# Side-chain replacements in a nanobody modelled against L-rhamnose mutarotase

A tryptophan near the C-terminus of L-rhamnose mutarotase from Pseudomonadota marks the site examined here, where a loop rich in serine and valine lies beside strand and helix residues. The binder was a 117-residue nanobody. All structures and effects on binding were computed, and none was measured.

Target sequence: MTHRHCFALDLIDQSQAVEAYEAWHRPGKTPAEVITFFRNQGVEDLQIFRAGNRLFMILDLCDEVSAEDFANAGNGAGVMKAWEDKMSAYQQPIVFGSVASQTPSQSWVVMSELFNFKGHL

Starting nanobody: EVQLVESGGGLVQPGGSLRLSCVGSGRISYEYELGWYRQAPGQEPEFLARIGFLGGTYYADSVKGRFTISRDLAKSTVYLQMDYLKPEDTAVYYCNAVNYQRGEEAWGQGTQVTVSS

Residues are numbered sequentially along each chain, without an antibody numbering scheme. Every replacement was made in the binder, and each mutant was built on and compared with the current lead, initially the starting nanobody.

## Y30F + L54N

Y30F + L54N was predicted to make the nanobody bind far worse and was discarded. Binder Tyr30 (CDR1) had packed against target Phe7, Ala67, Glu68 and Val110, and binder Leu54 (CDR2) against target Phe70, Met80, Glu84 and Trp108. The mutant could not be placed reliably, perhaps because polar asparagine suited that largely hydrophobic patch poorly.

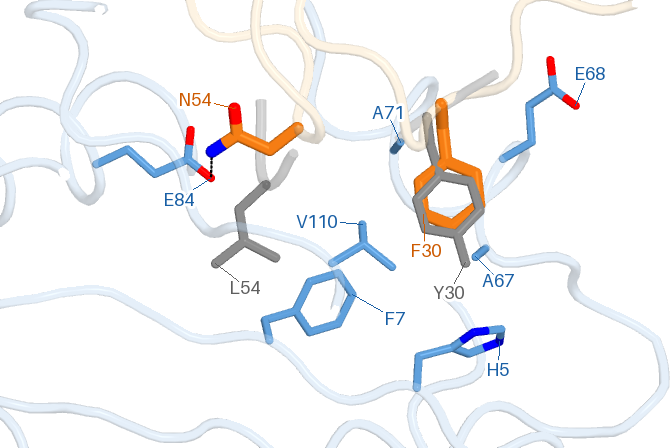
Y30F + L54N near target Phe7, Ala67 and Glu84, with old side chains gray, new ones orange and target residues blue. The close-ups each come from a single predicted structure, whose polar contacts are dashed; the discussion ignores those that don't recur across predictions.

## F53V + T57S

For predicted binding, F53V + T57S was beneficial, and this mutant became the lead. In CDR2, Phe53 had rested on target Phe7, Phe70 and Ala71. The smaller valine instead met target Val110 and hydrogen-bonded through its backbone to target Ser107, suggesting a closer fit to the loop. Binder residue 57 remained peripheral, while the backbone of binder Gly56 gained a hydrogen bond to target Glu84.

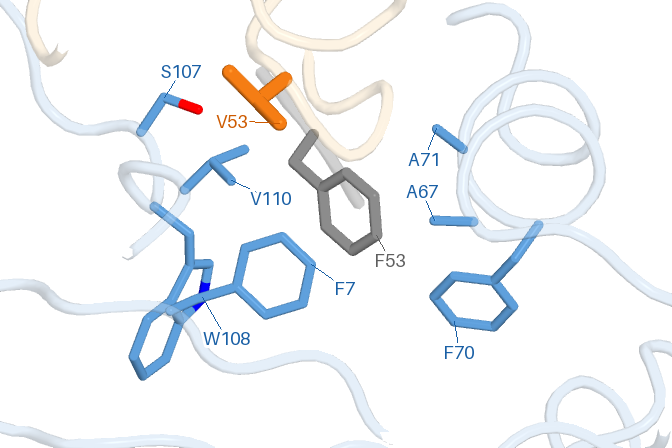
F53V among target Phe7, Phe70, Ser107 and Val110.

## R50H + Y100K

R50H + Y100K seemed to help modelled binding and was carried forward. Arg50 (CDR2) had only grazed the target loop, whereas histidine packed against target Thr103 and Ser105 and hydrogen-bonded to the latter. In CDR3, lysine kept the tyrosine's contact with target Phe96, traded Val99 and Ser105 for Val109, and bonded to the backbone of target Ile94. Either new hydrogen bond may have contributed.

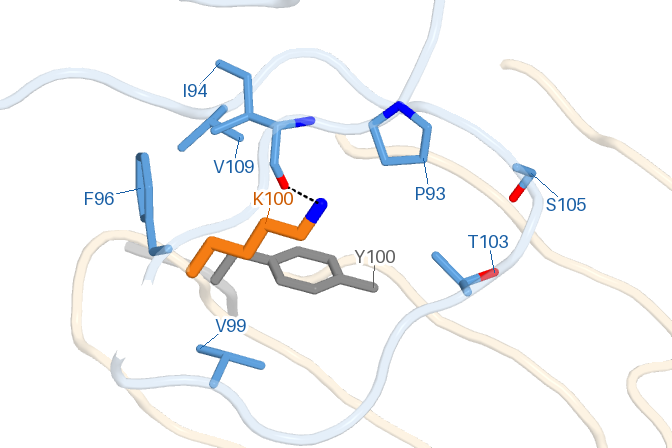
Y100K beside target Ile94, Phe96 and Val109.

## H50R + V53F

The complex bearing H50R + V53F was predicted to be much looser, so the current lead stood. Restoring arginine removed the hydrogen bond to target Ser105, and binder Lys100 lost its bond to target Ile94. Phenylalanine touched more of the target than valine had, adding Val109 and Val110, but this evidently did not compensate.

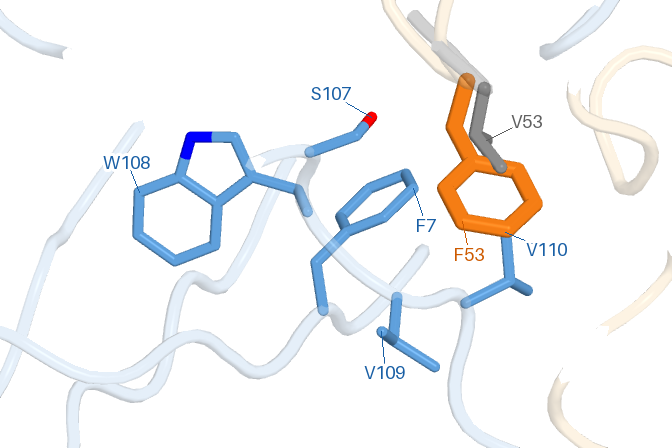
V53F against target Ser107, Trp108, Val109 and Val110.

## G56E + Y58D

G56E + Y58D left predicted binding about the same and was not adopted. In CDR2, Glu56 reached target Glu84, Ser107 and the backbone of Trp108, where glycine had made little contact. Asp58 gave up the tyrosine's packing against target Ser105, so gain and loss may have cancelled.

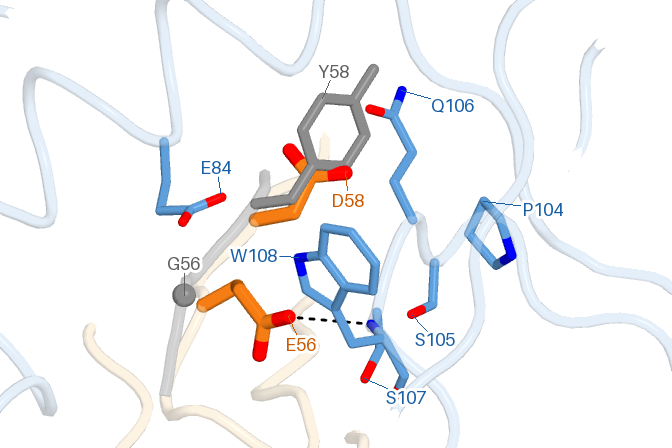
G56E + Y58D near target Glu84, Ser105 and Trp108.

## N96V + N99I

N96V + N99I was computed to be detrimental and was dropped. Neither CDR3 asparagine had contacted the target steadily, and of the new residues only Val96 brushed it, at Thr103. Binder Lys100 lost target Ile94 and Val109, and binder Gln101 exchanged its bond to target Ser112 for one to the Val110 backbone, suggesting an indirect effect on CDR3 shape.

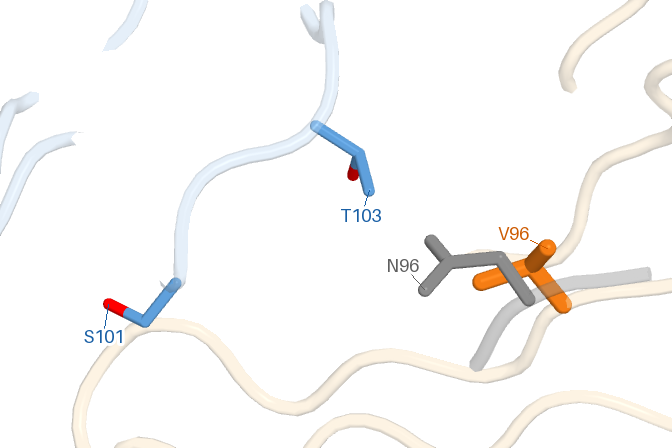
N96V near target Ser101 and Thr103.

## Y30D + G56N + S57K

Y30D + G56N + S57K appeared to hurt predicted binding severely and was rejected. No dependable pose emerged. Binder positions 56 and 57 had been marginal, so a likelier cause was the exchange of Tyr30 for a short, charged side chain beside target Phe7 and the acidic Glu68.

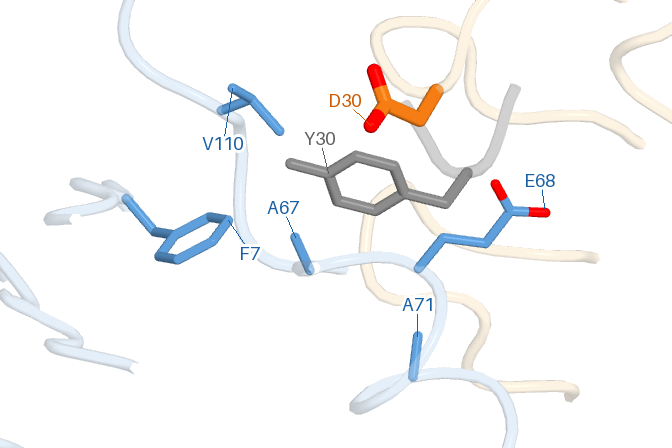
Y30D with target Phe7, Ala67, Glu68, Ala71 and Val110.

## L54R + G103N

With L54R + G103N, the modelled complex was likely far looser, and the lead was unchanged. Binder Leu54 had by then settled against target Phe7, Met57 and Trp108, whereas Gly103 (CDR3) made no lasting contact. The mutant's position was unresolved, plausibly because that nonpolar pocket could not accommodate a long, charged arginine.

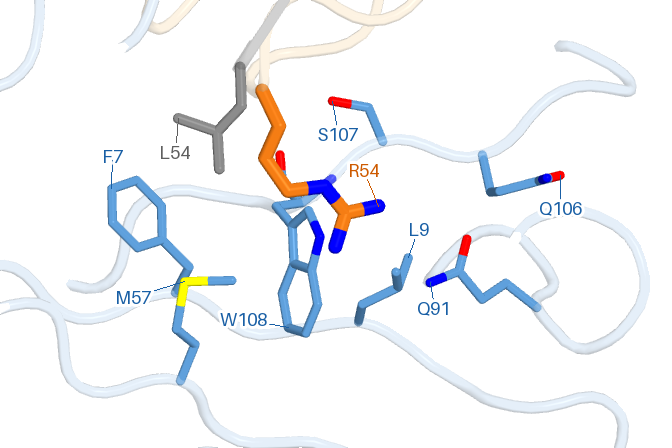
L54R overlaid on the earlier design's pose, near target Phe7, Met57 and Trp108.

## Y30L + G52E + G55D

Y30L + G52E + G55D made predicted binding far worse and was set aside. No trustworthy pose was obtained. The binder had lost the ring at position 30 and gained two acids in CDR2, one where Gly55 had lain near target Glu84. Lost packing, charge repulsion or reduced backbone freedom could each have been responsible.

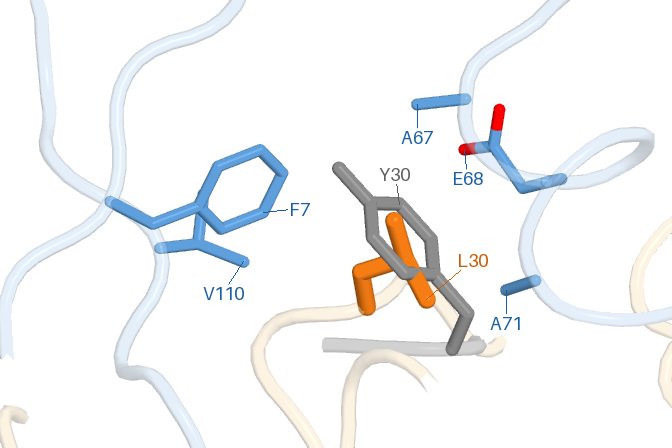
Y30L beside target Phe7, Ala67, Glu68 and Val110.

## G55T + V98L

G55T + V98L was essentially neutral for computed binding and was not retained. Binder Thr55, like the glycine, touched the target only lightly, and Leu98 (CDR3) just reached target Val99 and Ser101. Binder Val53 gained a backbone hydrogen bond with target Trp108 and packing against Phe7, without evident benefit.

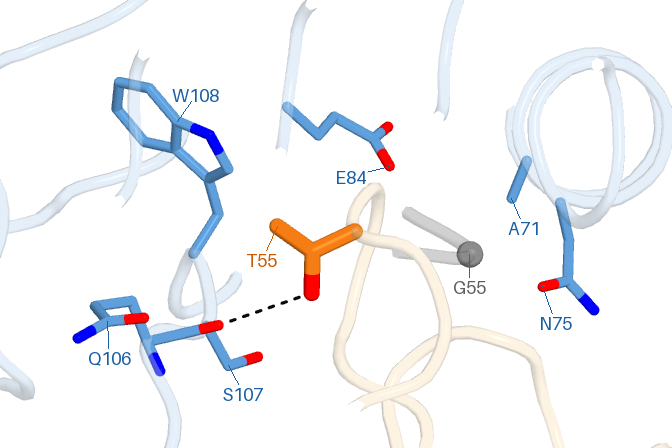
G55T near target Asn75, Glu84 and Trp108.

## Y30K + N96E

Y30K + N96E seemed to harm modelled binding greatly and was discarded. Binder Lys30 kept none of the tyrosine's contacts, even with acidic target Glu68. Binder Glu96 hydrogen-bonded to target Ser101, but the pose shifted, and binder Glu31, Glu33 and His50 lost packing. This was consistent with an anchoring role for Tyr30.

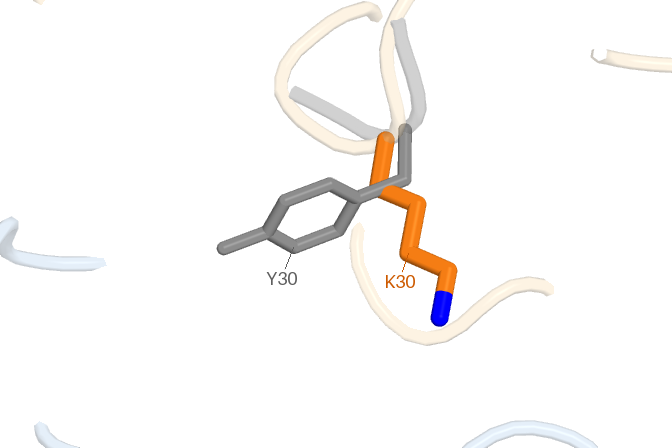
Y30K, with the old binder overlaid on the new pose and no target residues drawn.

## R27Y + G55A

The complex carrying R27Y + G55A was predicted to be looser, and the current lead was kept. Arg27 (CDR1) had formed a salt bridge with target Glu68, which tyrosine reduced to a hydrogen bond. Binder Ala55 packed against target Asn75, apparently too little to offset the lost charge pair.

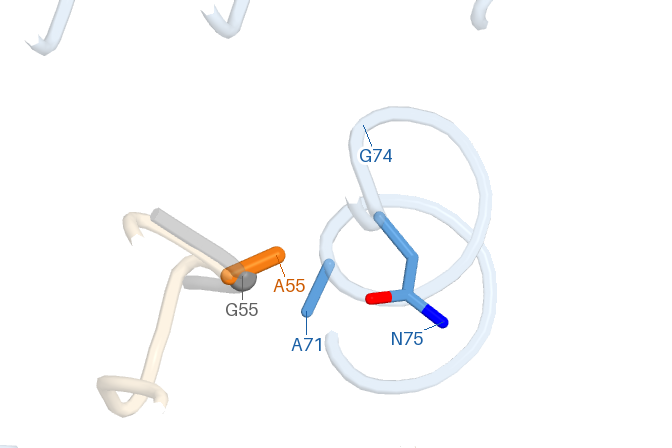
G55A near target Ala71, Gly74 and Asn75.

## Y30G + L54F

Y30G + L54F was expected to make the nanobody bind far worse and went no further. The model found no reliable placement. Glycine removed the side chain that had spanned target Phe7, Ala71 and Val110, and phenylalanine may have been too bulky for the leucine's place beside target Trp108.

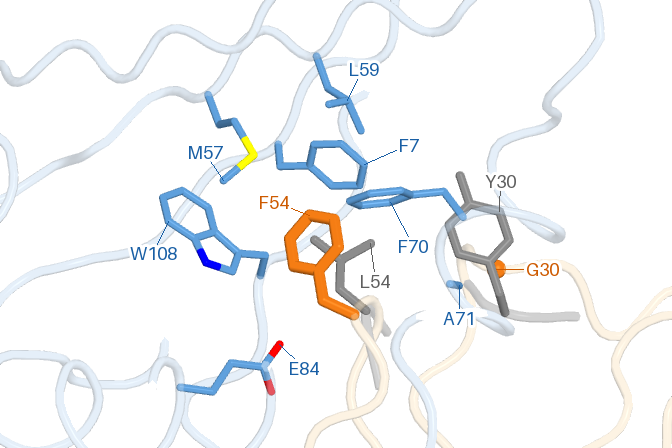
L54F + Y30G near target Phe7, Met57, Ala71 and Trp108.

## Y30F + E31Y

For predicted binding, Y30F + E31Y was strongly detrimental, and it was rejected. Binder Phe30 kept the tyrosine's contacts except target Ala71, and Tyr31 (CDR1) met target Val110 as glutamate had. Farther away, binder Glu33 and Val53 lost their interactions with target Ser107, and binder Lys100 its bond to target Ile94. The local contacts did not explain so large a decline.

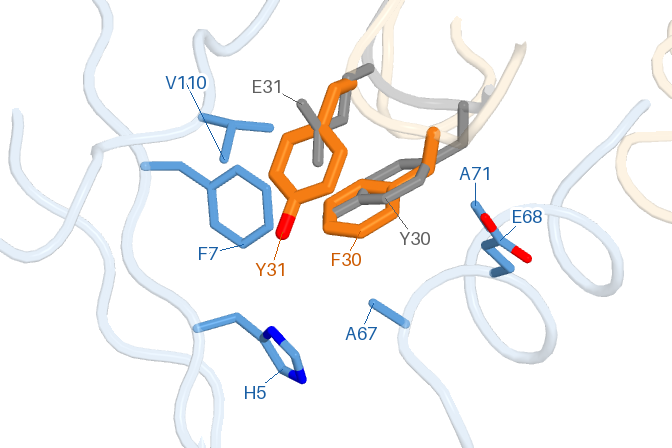
Y30F + E31Y against target Phe7, Glu68 and Val110.

## I51T + Y58F + G103R

I51T + Y58F + G103R appeared to hurt computed binding and was not kept. Without its hydroxyl, the ring at binder position 58 moved from target Ser105 to Ser88. Binder Thr51 (CDR2) stayed at the fringe of target Asn75, and binder Arg103 only skimmed target Phe96 and Ser98. No single cause stood out.

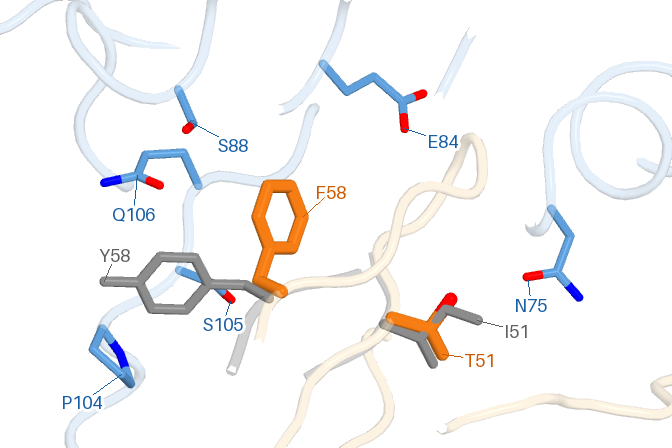
Y58F + I51T near target Asn75, Ser88 and Ser105.

## G56R + K100L

The modelled complex with G56R + K100L was likely about as tight as that of the current lead, which was retained. Binder Arg56 added a salt bridge to target Asp85 and hydrogen bonds to Ser88 and Ser105. Binder Leu100 packed against target Val99, Ala100 and Val109 but lacked the lysine's bond to Ile94, and binder His50 lost its bond to target Ser105. These changes may have balanced.

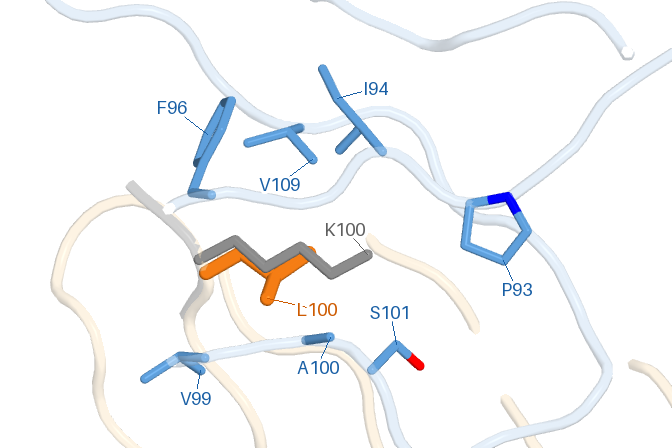
K100L among target Ile94, Phe96, Val99 and Val109.

## Y30D + E33K

Y30D + E33K made predicted binding far worse and was dropped. Again no credible pose was found with aspartate at binder position 30. Glu33 (CDR1) had packed against target Ser107, but the effect of reversing its charge could not be separated from the loss of the tyrosine.

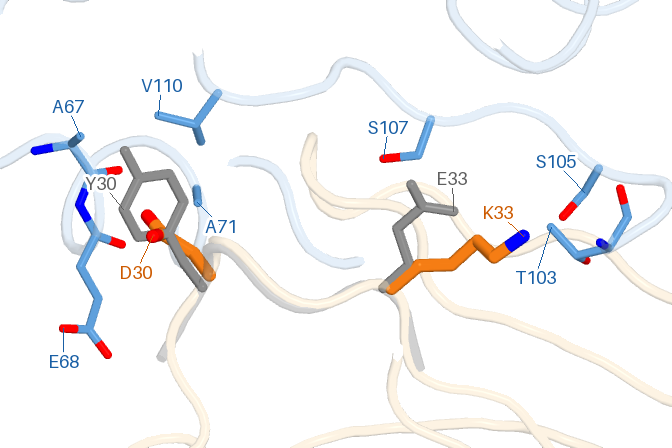
E33K + Y30D overlaid on the earlier design's pose, near target Glu68, Ser107 and Val110.

## E31A + V98I + G103L

E31A + V98I + G103L was predicted to be beneficial and became the lead. Binder Ala31 preserved the contact with target Val110 without a charge. In CDR3, two previously unengaged positions added nonpolar packing: Ile98 against target Val99 and Ser101, and Leu103 against target Phe96. Binder Glu105 also bonded to the backbone of target Ala100. Broader coverage of this loop probably helped, although no replacement was tested alone.

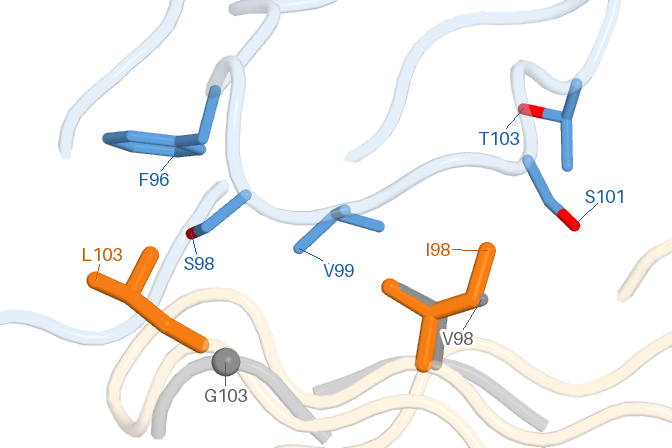
V98I + G103L beside target Phe96, Val99 and Ser101.

## The resulting design and the demands of the site

The best design combined E31A + R50H + F53V + T57S + V98I + Y100K + G103L. It was predicted to bind far better than the starting nanobody, with moderate confidence in the modelled interface.

Final nanobody: EVQLVESGGGLVQPGGSLRLSCVGSGRISYAYELGWYRQAPGQEPEFLAHIGVLGGSYYADSVKGRFTISRDLAKSTVYLQMDYLKPEDTAVYYCNAINKQRLEEAWGQGTQVTVSS

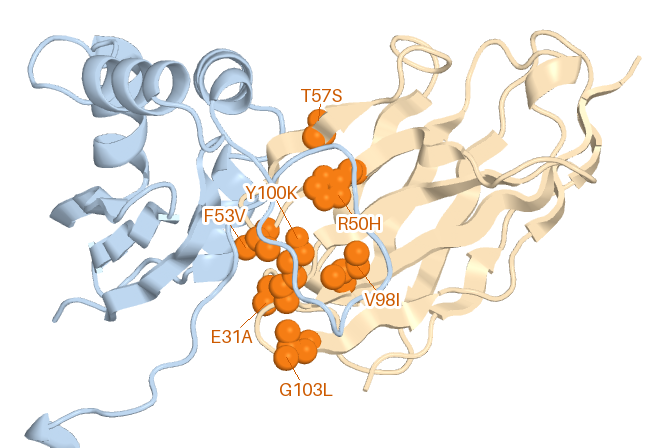
The whole final complex, with the target pale blue, the binder pale orange and side chains that differ from the start as orange spheres.

The predictions favored two binder anchors: Tyr30 across target Phe7, Ala67, Glu68, Ala71 and Val110, and Leu54 against target Phe7 and Trp108. Every mutant altering either fared far worse, although each carried other replacements too.

Along the target loop, the models preferred compact Val53 with its backbone bond to target Ser107, His50 bonding to target Ser105, and Lys100 reaching the target Ile94 backbone. They also favored, as a group, a small residue at binder position 31 and aliphatic side chains at 98 and 103, the latter two covering target Val99 and Phe96. Binder Arg27 appeared worth keeping opposite target Glu68.

The predictions argued against charged, small or even conservative substitutes for Tyr30, polar or bulky substitutes for Leu54, and paired hydrophobic replacements at binder positions 96 and 99. Mutants that added contacts from binder positions 55 or 56 showed no net predicted gain.